A binder to this site on the YdhG-like domain-containing protein from Intrasporangiaceae faces a mixed chemical problem. A helix and its adjoining loops present aliphatic side chains, exposed backbone and charges of both signs close together, and any polar group that the binder buries needs a partner to replace the water it loses.

Target sequence: MAMPKFESVAEYDAHCSVEGRAALGVIRSLTAQLVKDPEERLSYGIPTLFVGGKRIVHMAAWAEHLALYPVPPSPPDDPGLASNLEPYVKGKGTLYFPYAAGLPTAVLERVLRAHLIRAGQWPA

Starting antibody Fv: VH: QVQLQHSGGGLEQPGGSLRISCAASGFTVSSYAMSWVRQAPGKGLQWVSTIQRLSDIAHYADSVRGRFTVSRDTSKNMVYLQMNSLRVEDTALYYCVKQGLFEFFWGQGTLVTVSS VL: DIQMTQSPATLSVSPGETVTLSCRASQSIYNLLAWYRHKAGQAPMILVSGASIRASGAPARFSGSGYGTEFTLTITSLQSEDFAVYYCLQFGRYPWTFGQGTKVEVK

A model of the two together, with the target as the first chain:
């Protein structure tokens, strides 16, 4: 694991910048509005969301950006998602959201929903 | 401009039914989680129910589950709370609440009184 | 369910004073906490959300802080309209839960 050795999400959060914690807060607030009982724990050293015991998405607050892993497939009812995500894709499956650019909450919501659909957890 | 206009409150007997409504303007009700929160006389605020954004999945406080149903009509931009098997302890001022990311907009509330 | 505990239950103070109200969550809610002022006969007024983000329209004398399980609301230079009941709300998971309230009353 290339990530720092934190033992809990609380410990991870305590070592985030103000910007990083705010970014994680956006994801957490969106998730709370989409699902009843989101769970969150570290997996591969970073905060990871679970719904119904299924892995939904990994999230990391880096020094200057929020990252989400992996890039979700487009759901059948959101076929344009993949093209709308292209500006945010870095490397082989990272979605990259610089804090300085402001987080695109509508896009992030679509990403979360797409992962929930892939995992068989939408609606939840 | 966001507005939430309540209607349908009133007096009912225990065991009766009542539907209260919240008409939204300035936003689309399906795009937001919509909640009902109540305050009984002399009591604090109590969450009652939420209908999730982008779905019809709803959640309820234990005290109302099985008796109350929250729903929305996107074509009329309305949120409803159907209250069945009413009890005296359901007497309260009921607020409709639009939930944003970190923002909440509350209507003015409608009074439901349950008494013999 | 996440329990929210407010302290103190009642605070007797004079206009112009600065006060700090506390809210504790039974488990981490990150920053998914809001503070409300509720005056009799009025809808609750949101003051702070996201633990520390002052709501649009809320007076600058209100500020919030905290993360995880411990949160505070600070009111500087209390005004006559600030004598009211204050609630914290967690909105991180259902059921939403409010604290029992802190009544701020004139000494």
């Amino acid at each position: 694991m290339a990530m720092p050795k934190f033992e809990s999400v609380a410990e991870y959060d305590a070592h985030c910048s103000v910007e990083g914690r705010a970014a994680l807060g956006v994801i957490r607030s969106l998730t709370a509005q989409l699902v009843k009982d989101p769970e969150e724990r570290l997996s591969y050293g970073i905060p990871t969301l679970f719904v119904g015991g299924k892995r939904i998405v990994h999230m990391a607050a880096w020094a200057e950006h929020l990252a989400l892993y992996p890039v979700p497939p487009s759901p059948p009812d959101d076929p344009g998602l993949a093209s709308n995500l292209e500006p945010y894709v870095k490397g082989k499956g990272t979605l990259y959201f610089p804090y300085a650019a402001g987080l695109p909450t509508a896009v992030l919501e679509r990403v979360l929903r797409a992962h929930l659909i892939r995992a068989g957890q939408w609606p939840a | 401009q966001v507005q939430l206009q309540h209607s349908g409150g009133g007096l009912e007997q225990p065991g009766g039914s009542l539907r209260i409504s919240c008409a939204a303007s300035g936003f689309t009700v399906s795009s937001y989680a919509m909640s009902w929160v109540r305050q009984a006389p002399g009591k604090g605020l109590q969450w009652v129910s939420t209908i999730q954004r982008l779905s019809d999945i709803a959640h309820y406080a234990d005290s109302v589950r099985g008796r109350f149903t929250v729903s929305r009509d996107t074509s009329k931009n309305m949120v409803y709370l159907q209250m069945n098997s009413l009890r005296v302890e359901d007497t309260a001022l009921y607020y409709c609440v639009k939930q944003g990311l970190f923002e909440f907009f509350w209507g003015q509330g409608t009074l439901v009184t349950v008494s013999s | 369910d996440i329990q929210m505990t407010q302290s103190p239950a009642t605070l007797s103070v004079s206009p112009g004073e600065t006060v700090t109200l506390s809210c504790r969550a039974s488990q981490s809610i990150y920053n998914l906490l809001a503070w409300y002022r509720h005056k009799a006969g009025q809808a609750p007024m949101i003051l702070v959300s996201g633990a520390s983000i002052r709501a649009s329209g809320a007076p600058a004398r209100f500020s919030g802080s905290g993360y995880g399980t411990e949160f505070t609301l600070t009111i500087t230079s209390l005004q006559s309209e600030d004598f009211a009941v204050y609630y914290c709300l967690q909105f991180g998971r259902y059921p939403w839960t409010f604290g029992q309230g802190t009544k701020v009353e004139v000494k």

All structures and binding effects described here are computed, and none has been tested experimentally. Numbering is sequential along each chain. Binder residues carry the label VH or VL, and unlabelled residues belong to the target.

## Step 1: VH R53A and VL L32M/Y94A

With VH R53A and VL L32M/Y94A, predicted affinity falls sharply from that of the starting design. No reliable binding orientation emerges, so only the old contacts can be read. VH Arg53 forms a salt bridge with Glu109 and a hydrogen bond to Gln33, VL Leu32 lies against Arg28 and Ser29, and VL Tyr94 rests on Lys36. Any of the substitutions could be responsible, and the start remains the working design.

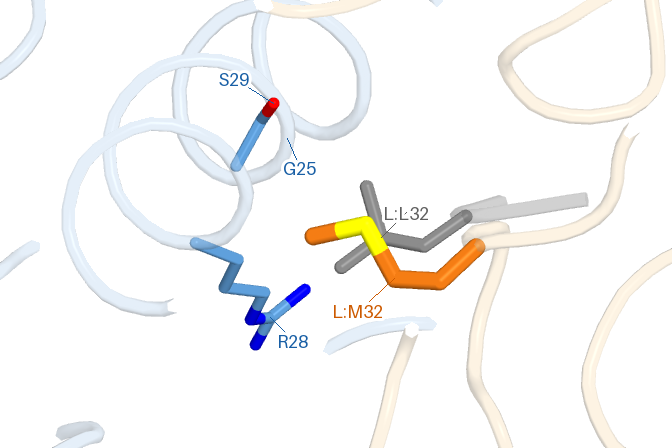
VL L32M near Gly25, Arg28 and Ser29, overlaid on the earlier pose, with the old side chain gray, the new one orange and target residues blue. In every panel, a dashed line is a polar contact in that particular model; a bond that most other predictions lack is treated as absent in the text.

## Step 2: VH L54Y/F102V

VH L54Y/F102V is predicted to impair binding and is discarded. VH Leu54 contacts Glu109 and Trp122, whereas tyrosine only grazes Glu109. VH Phe102 covers Gly25, Val26 and Ser29, but the shorter valine reaches only Gly25. The binder also shifts, gaining hydrogen bonds through VL Tyr30 and VL Asn31 while losing those from VL Tyr67 to Asp13 and Arg28.

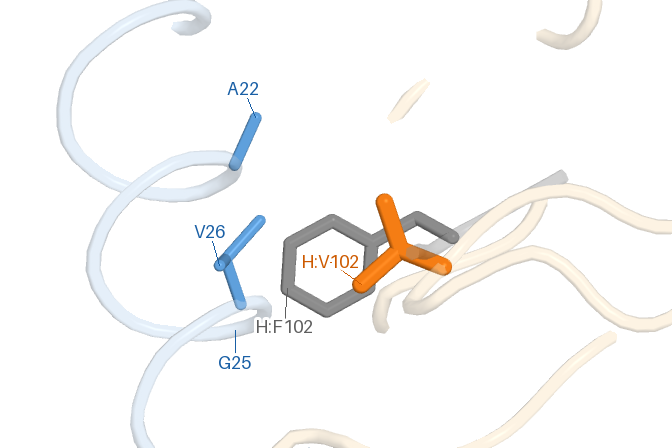
VH F102V beside Ala22, Gly25 and Val26, with the old binder overlaid on the new pose.

## Step 3: VH Q52I and VL N31Q

Computed binding goes up with VH Q52I and VL N31Q, and both enter the working design. VH Ile52 exchanges a hydrogen bond to the Ala124 backbone for nonpolar contact with Leu34. VL Gln31, one methylene longer than an asparagine that scarcely meets Gly25, sits against that residue and hydrogen-bonds to Arg28 and the Arg21 backbone. Either hydrophobic burial or longer polar reach could supply the gain.

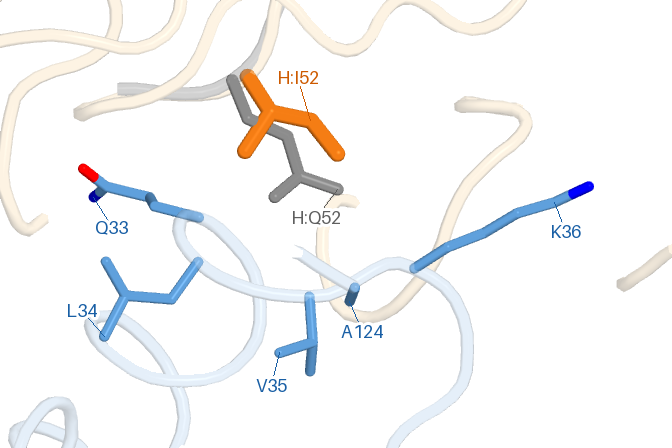
VH Q52I with Gln33 to Lys36 and Ala124.

## Step 4: VH L54S/I57T and VL Y94A

VH L54S/I57T with VL Y94A is predicted to destabilize the complex severely and is dropped. Smaller side chains replace VH Leu54 at Glu109, VH Ile57 at Pro123 and VL Tyr94 at Lys36. Lost packing is a plausible cause, although the variant cannot be placed reliably on the target.

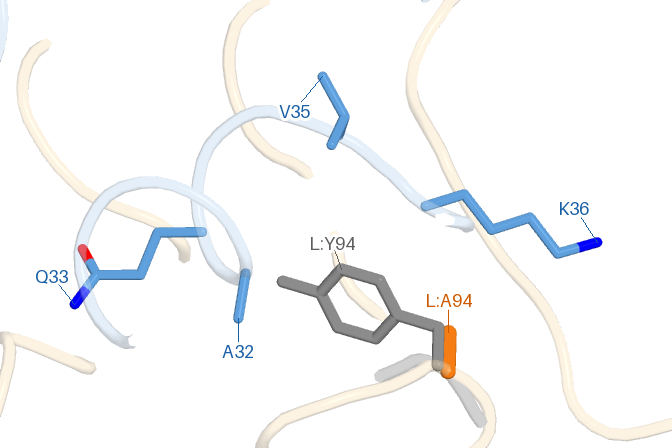
VL Y94A near Ala32, Gln33, Val35 and Lys36, overlaid on the earlier pose.

## Step 5: VH R53G

VH R53G alone makes predicted affinity fall steeply, so arginine stays. Glycine can supply neither the salt bridge to Glu109 nor a side-chain hydrogen bond to Gln33, and it may loosen the loop. No well-defined complex results, which suggests that this arginine anchors the interface.

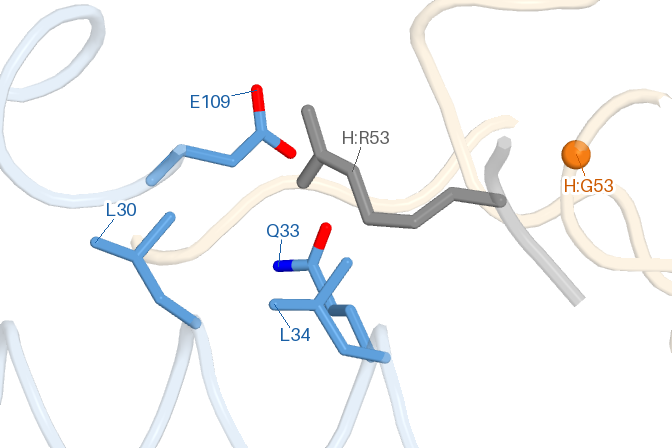
VH R53G near Leu30, Gln33, Leu34 and Glu109, overlaid on the earlier pose.

## Step 6: VH I52R/I57N and VL Q31N

VH I52R/I57N with VL Q31N leaves computed binding essentially unchanged, and the working design stands. VH Arg52 lies along both Leu34 and Val35, while VH Asn57 nearly loses Pro123 and VL Asn31 gives up the glutamine's hydrogen bonds. The added packing may offset these losses, or the lost contacts may contribute little.

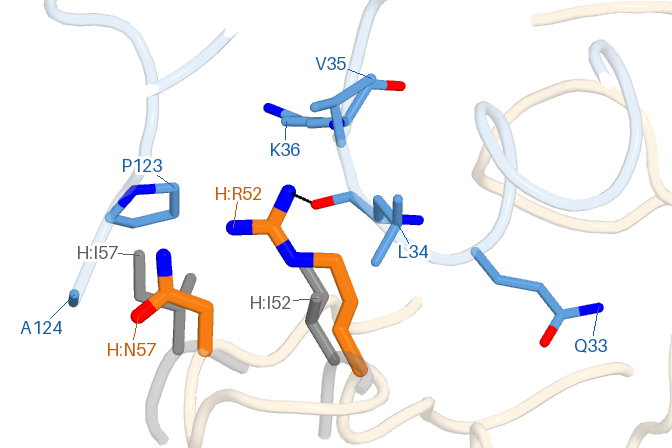
VH I52R/I57N with Gln33 to Lys36, Pro123 and Ala124.

## Step 7: VH R53S/I57S

Computed binding goes far down with VH R53S/I57S, which is set aside. The bound arrangement is uncertain, but serine lacks both the charge that pairs VH Arg53 with Glu109 and the nonpolar surface that VH Ile57 offers Pro123. Step 5 suggests that losing the arginine could suffice.

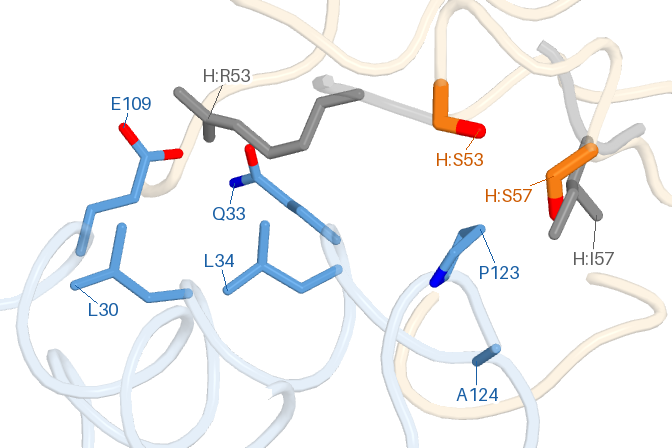
VH R53S/I57S near Gln33, Glu109 and Pro123, overlaid on the earlier pose.

## Step 8: VH F102Y

VH F102Y is predicted to stabilize the complex and is carried forward. Tyrosine keeps the contact with Ser29 and replaces packing against Gly25 and Val26 with a hydrogen bond to the Gly25 backbone. Glycine leaves the helix backbone accessible, which probably suits a ring tipped with a hydroxyl. Elsewhere, VL Tyr30 trades packing for a hydrogen bond to Glu40, and VL Tyr94 gains one to the Gln33 backbone.

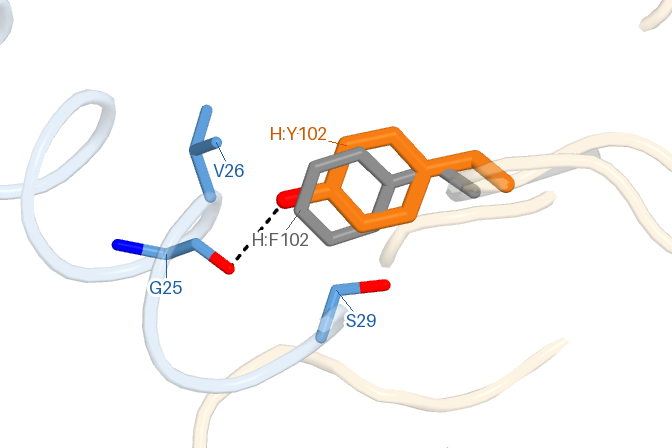
VH F102Y against Gly25, Val26 and Ser29.

## Step 9: VH S55T and VL G92R/R93K

With VH S55T and VL G92R/R93K, predicted affinity rises, and all three join the working design. VH Thr55, with its extra methyl group, settles against Trp122. VL Arg92 takes over hydrogen bonding to the Pro38 backbone from VL Arg93, while VL Lys93 retains a salt bridge with Asp37 and leans on Pro38. VL Tyr94 now pairs backbone to backbone with Lys36 instead of bonding to Gln33. Two basic residues plausibly suit this acidic stretch, though no single substitution can be credited.

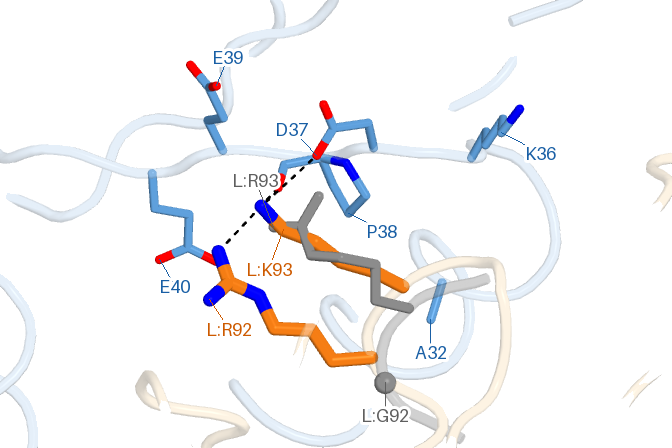
VL G92R/R93K with Ala32 and Lys36 to Glu40.

## Step 10: VL R92G/K93I

VL R92G/K93I is predicted to impair binding greatly and is not kept. The Pro38 hydrogen bond and Asp37 salt bridge disappear, VL Ile93 finds no lasting partner, and VL Tyr30 loses its bond to Glu40. Since earlier working designs tolerate VL Gly92, the likely problem is having no basic residue at either position.

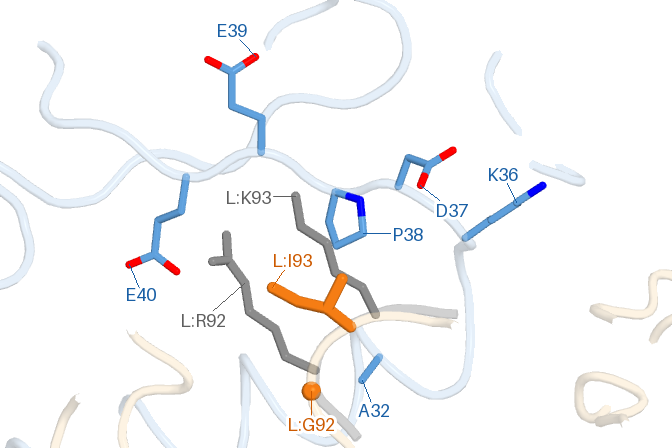
VL R92G/K93I with Ala32 and Lys36 to Glu40.

## Step 11: VH G100F and VL L32R/K93R

Predicted affinity falls heavily with VH G100F and VL L32R/K93R, which are rejected. Without a dependable structure, the explanation is tentative. VH Gly100 bonds to Gln33 through its backbone and may have no room for a ring, while VL Arg32 would bring positive charge beside Arg28. VL Arg93, tolerated earlier, is less suspect.

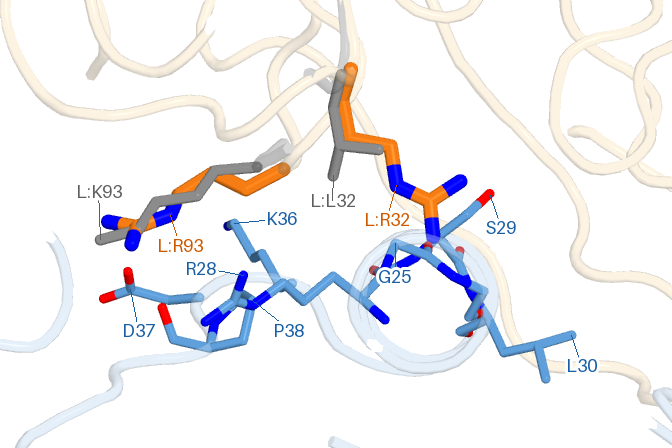
VL L32R/K93R near Arg28, Ser29, Asp37 and Pro38, overlaid on the earlier pose.

## Step 12: VH I52W and VL K93Y

After VH I52W and VL K93Y, computed binding goes down, and neither is retained. VH Trp52 contacts Gln33, Leu34, Val35 and Trp122 and hydrogen-bonds to the Gln33 backbone. VL Tyr93 keeps Pro38 but forfeits the Asp37 salt bridge, and VL Arg92 exchanges its Pro38 hydrogen bond for a salt bridge with Glu40, which VL Tyr30 releases. Disruption of this polar network may outweigh the broader packing.

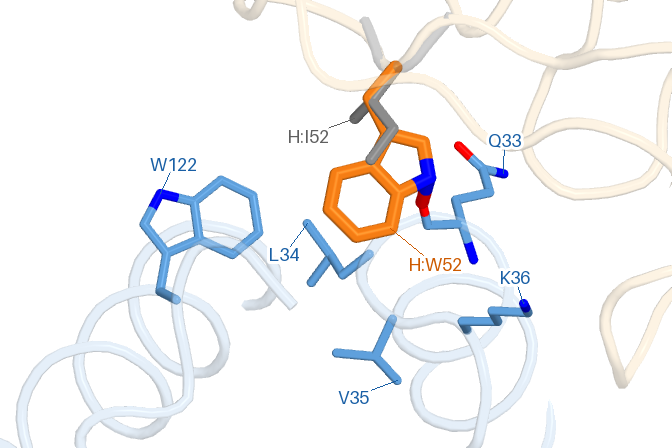
VH I52W with Gln33 to Lys36 and Trp122.

## Step 13: VL R92N/K93R/Y94A

VL R92N/K93R/Y94A is predicted to destabilize the complex markedly, leaving the working design in place. VL Asn92 only brushes Ala32, VL Arg93 bonds to the Pro38 backbone without bridging to Asp37, and VL Ala94 loses both packing and backbone pairing with Lys36. Retaining one positive charge apparently cannot compensate.

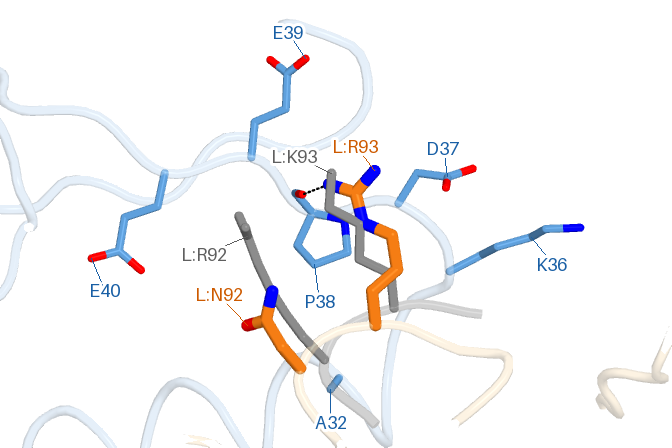
VL R92N/K93R with Ala32 and Lys36 to Glu40.

## Step 14: VH R53Q and VL L32E/Y94F

A large fall in predicted affinity follows VH R53Q with VL L32E/Y94F, so none is adopted. The complex is too uncertain to show new contacts. Neutral glutamine cannot form the Glu109 salt bridge, consistent with the other replacements of VH Arg53. VL Glu32 could also be costly to desolvate, despite the nearby Arg28.

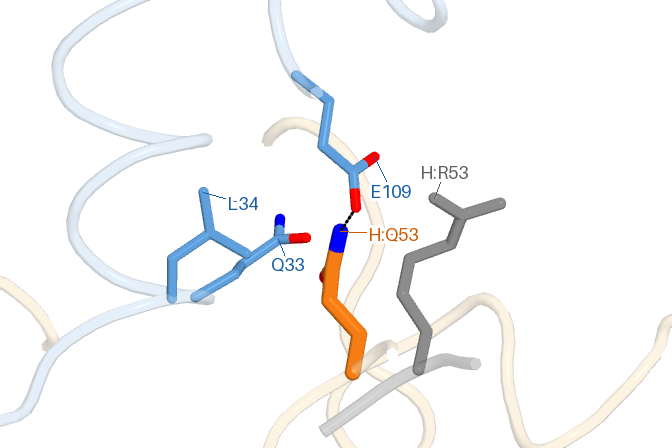
VH R53Q with Gln33, Leu34 and Glu109.

## Step 15: VL L32Y/Y94I

VL L32Y/Y94I is predicted to impair binding severely and is discarded. No credible binding mode is found. Tyrosine may crowd the helix where VL Leu32 meets Arg28 and Ser29, and branched isoleucine may fit Lys36 less well than the flat ring of VL Tyr94. These effects cannot be separated.

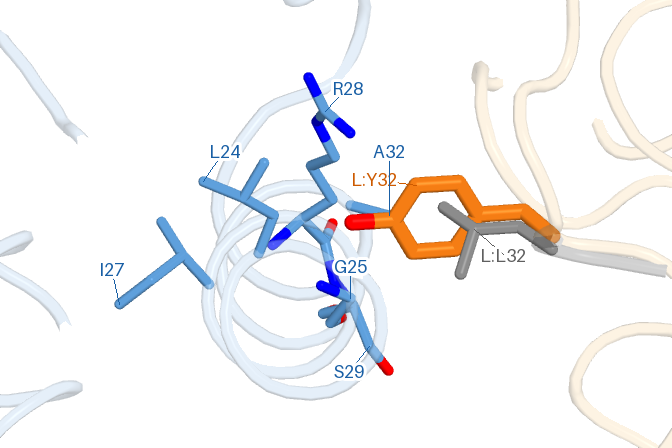
VL L32Y near Gly25, Arg28, Ser29 and Ala32, overlaid on the earlier pose.

## Step 16: VL Y30E

Computed binding goes down sharply with VL Y30E, so tyrosine is retained. Glutamate still lies against Arg28, but it puts a negative charge beside Glu40, where tyrosine makes a hydrogen bond. Exchanging that bond for repulsion probably explains the effect of this single substitution.

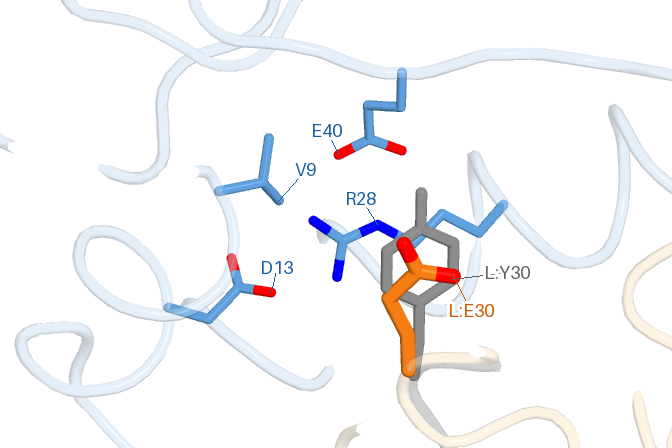
VL Y30E with Val9, Asp13, Arg28 and Glu40.

## What the predictions favor

The best design overall comes from step 9. It carries VH Q52I/S55T/F102Y and VL N31Q/G92R/R93K, with a confidently modelled interface and predicted affinity far above that of the start.

Final sequence: VH: QVQLQHSGGGLEQPGGSLRISCAASGFTVSSYAMSWVRQAPGKGLQWVSTIIRLTDIAHYADSVRGRFTVSRDTSKNMVYLQMNSLRVEDTALYYCVKQGLYEFFWGQGTLVTVSS VL: DIQMTQSPATLSVSPGETVTLSCRASQSIYQLLAWYRHKAGQAPMILVSGASIRASGAPARFSGSGYGTEFTLTITSLQSEDFAVYYCLQFRKYPWTFGQGTKVEVK

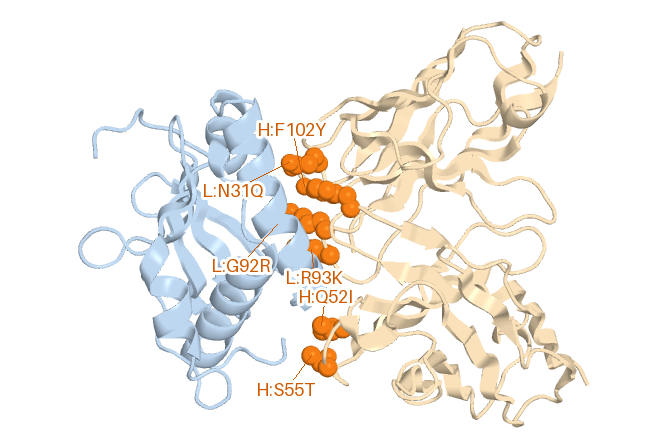
The final complex, with the target pale blue, the binder pale orange and side chains that differ from the start as orange spheres.

Single substitutions give the clearest guidance. The predictions favor VH Arg53 opposite Glu109, VL Tyr30 beside Glu40, and tyrosine over phenylalanine at VH 102, facing the Gly25 backbone.

Combined substitutions lend less specific support to basic residues at VL 92 and 93 along Asp37 and Pro38, VL Tyr94 on Lys36, VL Leu32 against the helix, and moderately sized side chains with nonpolar surface at VH 52, 55 and 57 over Leu34, Trp122 and Pro123. VH Gly100 and VH Leu101 contribute backbone hydrogen bonds to the helix, although neither is tested alone.

The predictions disfavor short or neutral replacements for VH Arg53, an acid near Glu40, and removal of the positive charge facing Asp37. Bulky or charged replacements for VL Leu32 also warrant caution, and a design with broader packing is not necessarily predicted to bind better when its polar contacts are disturbed.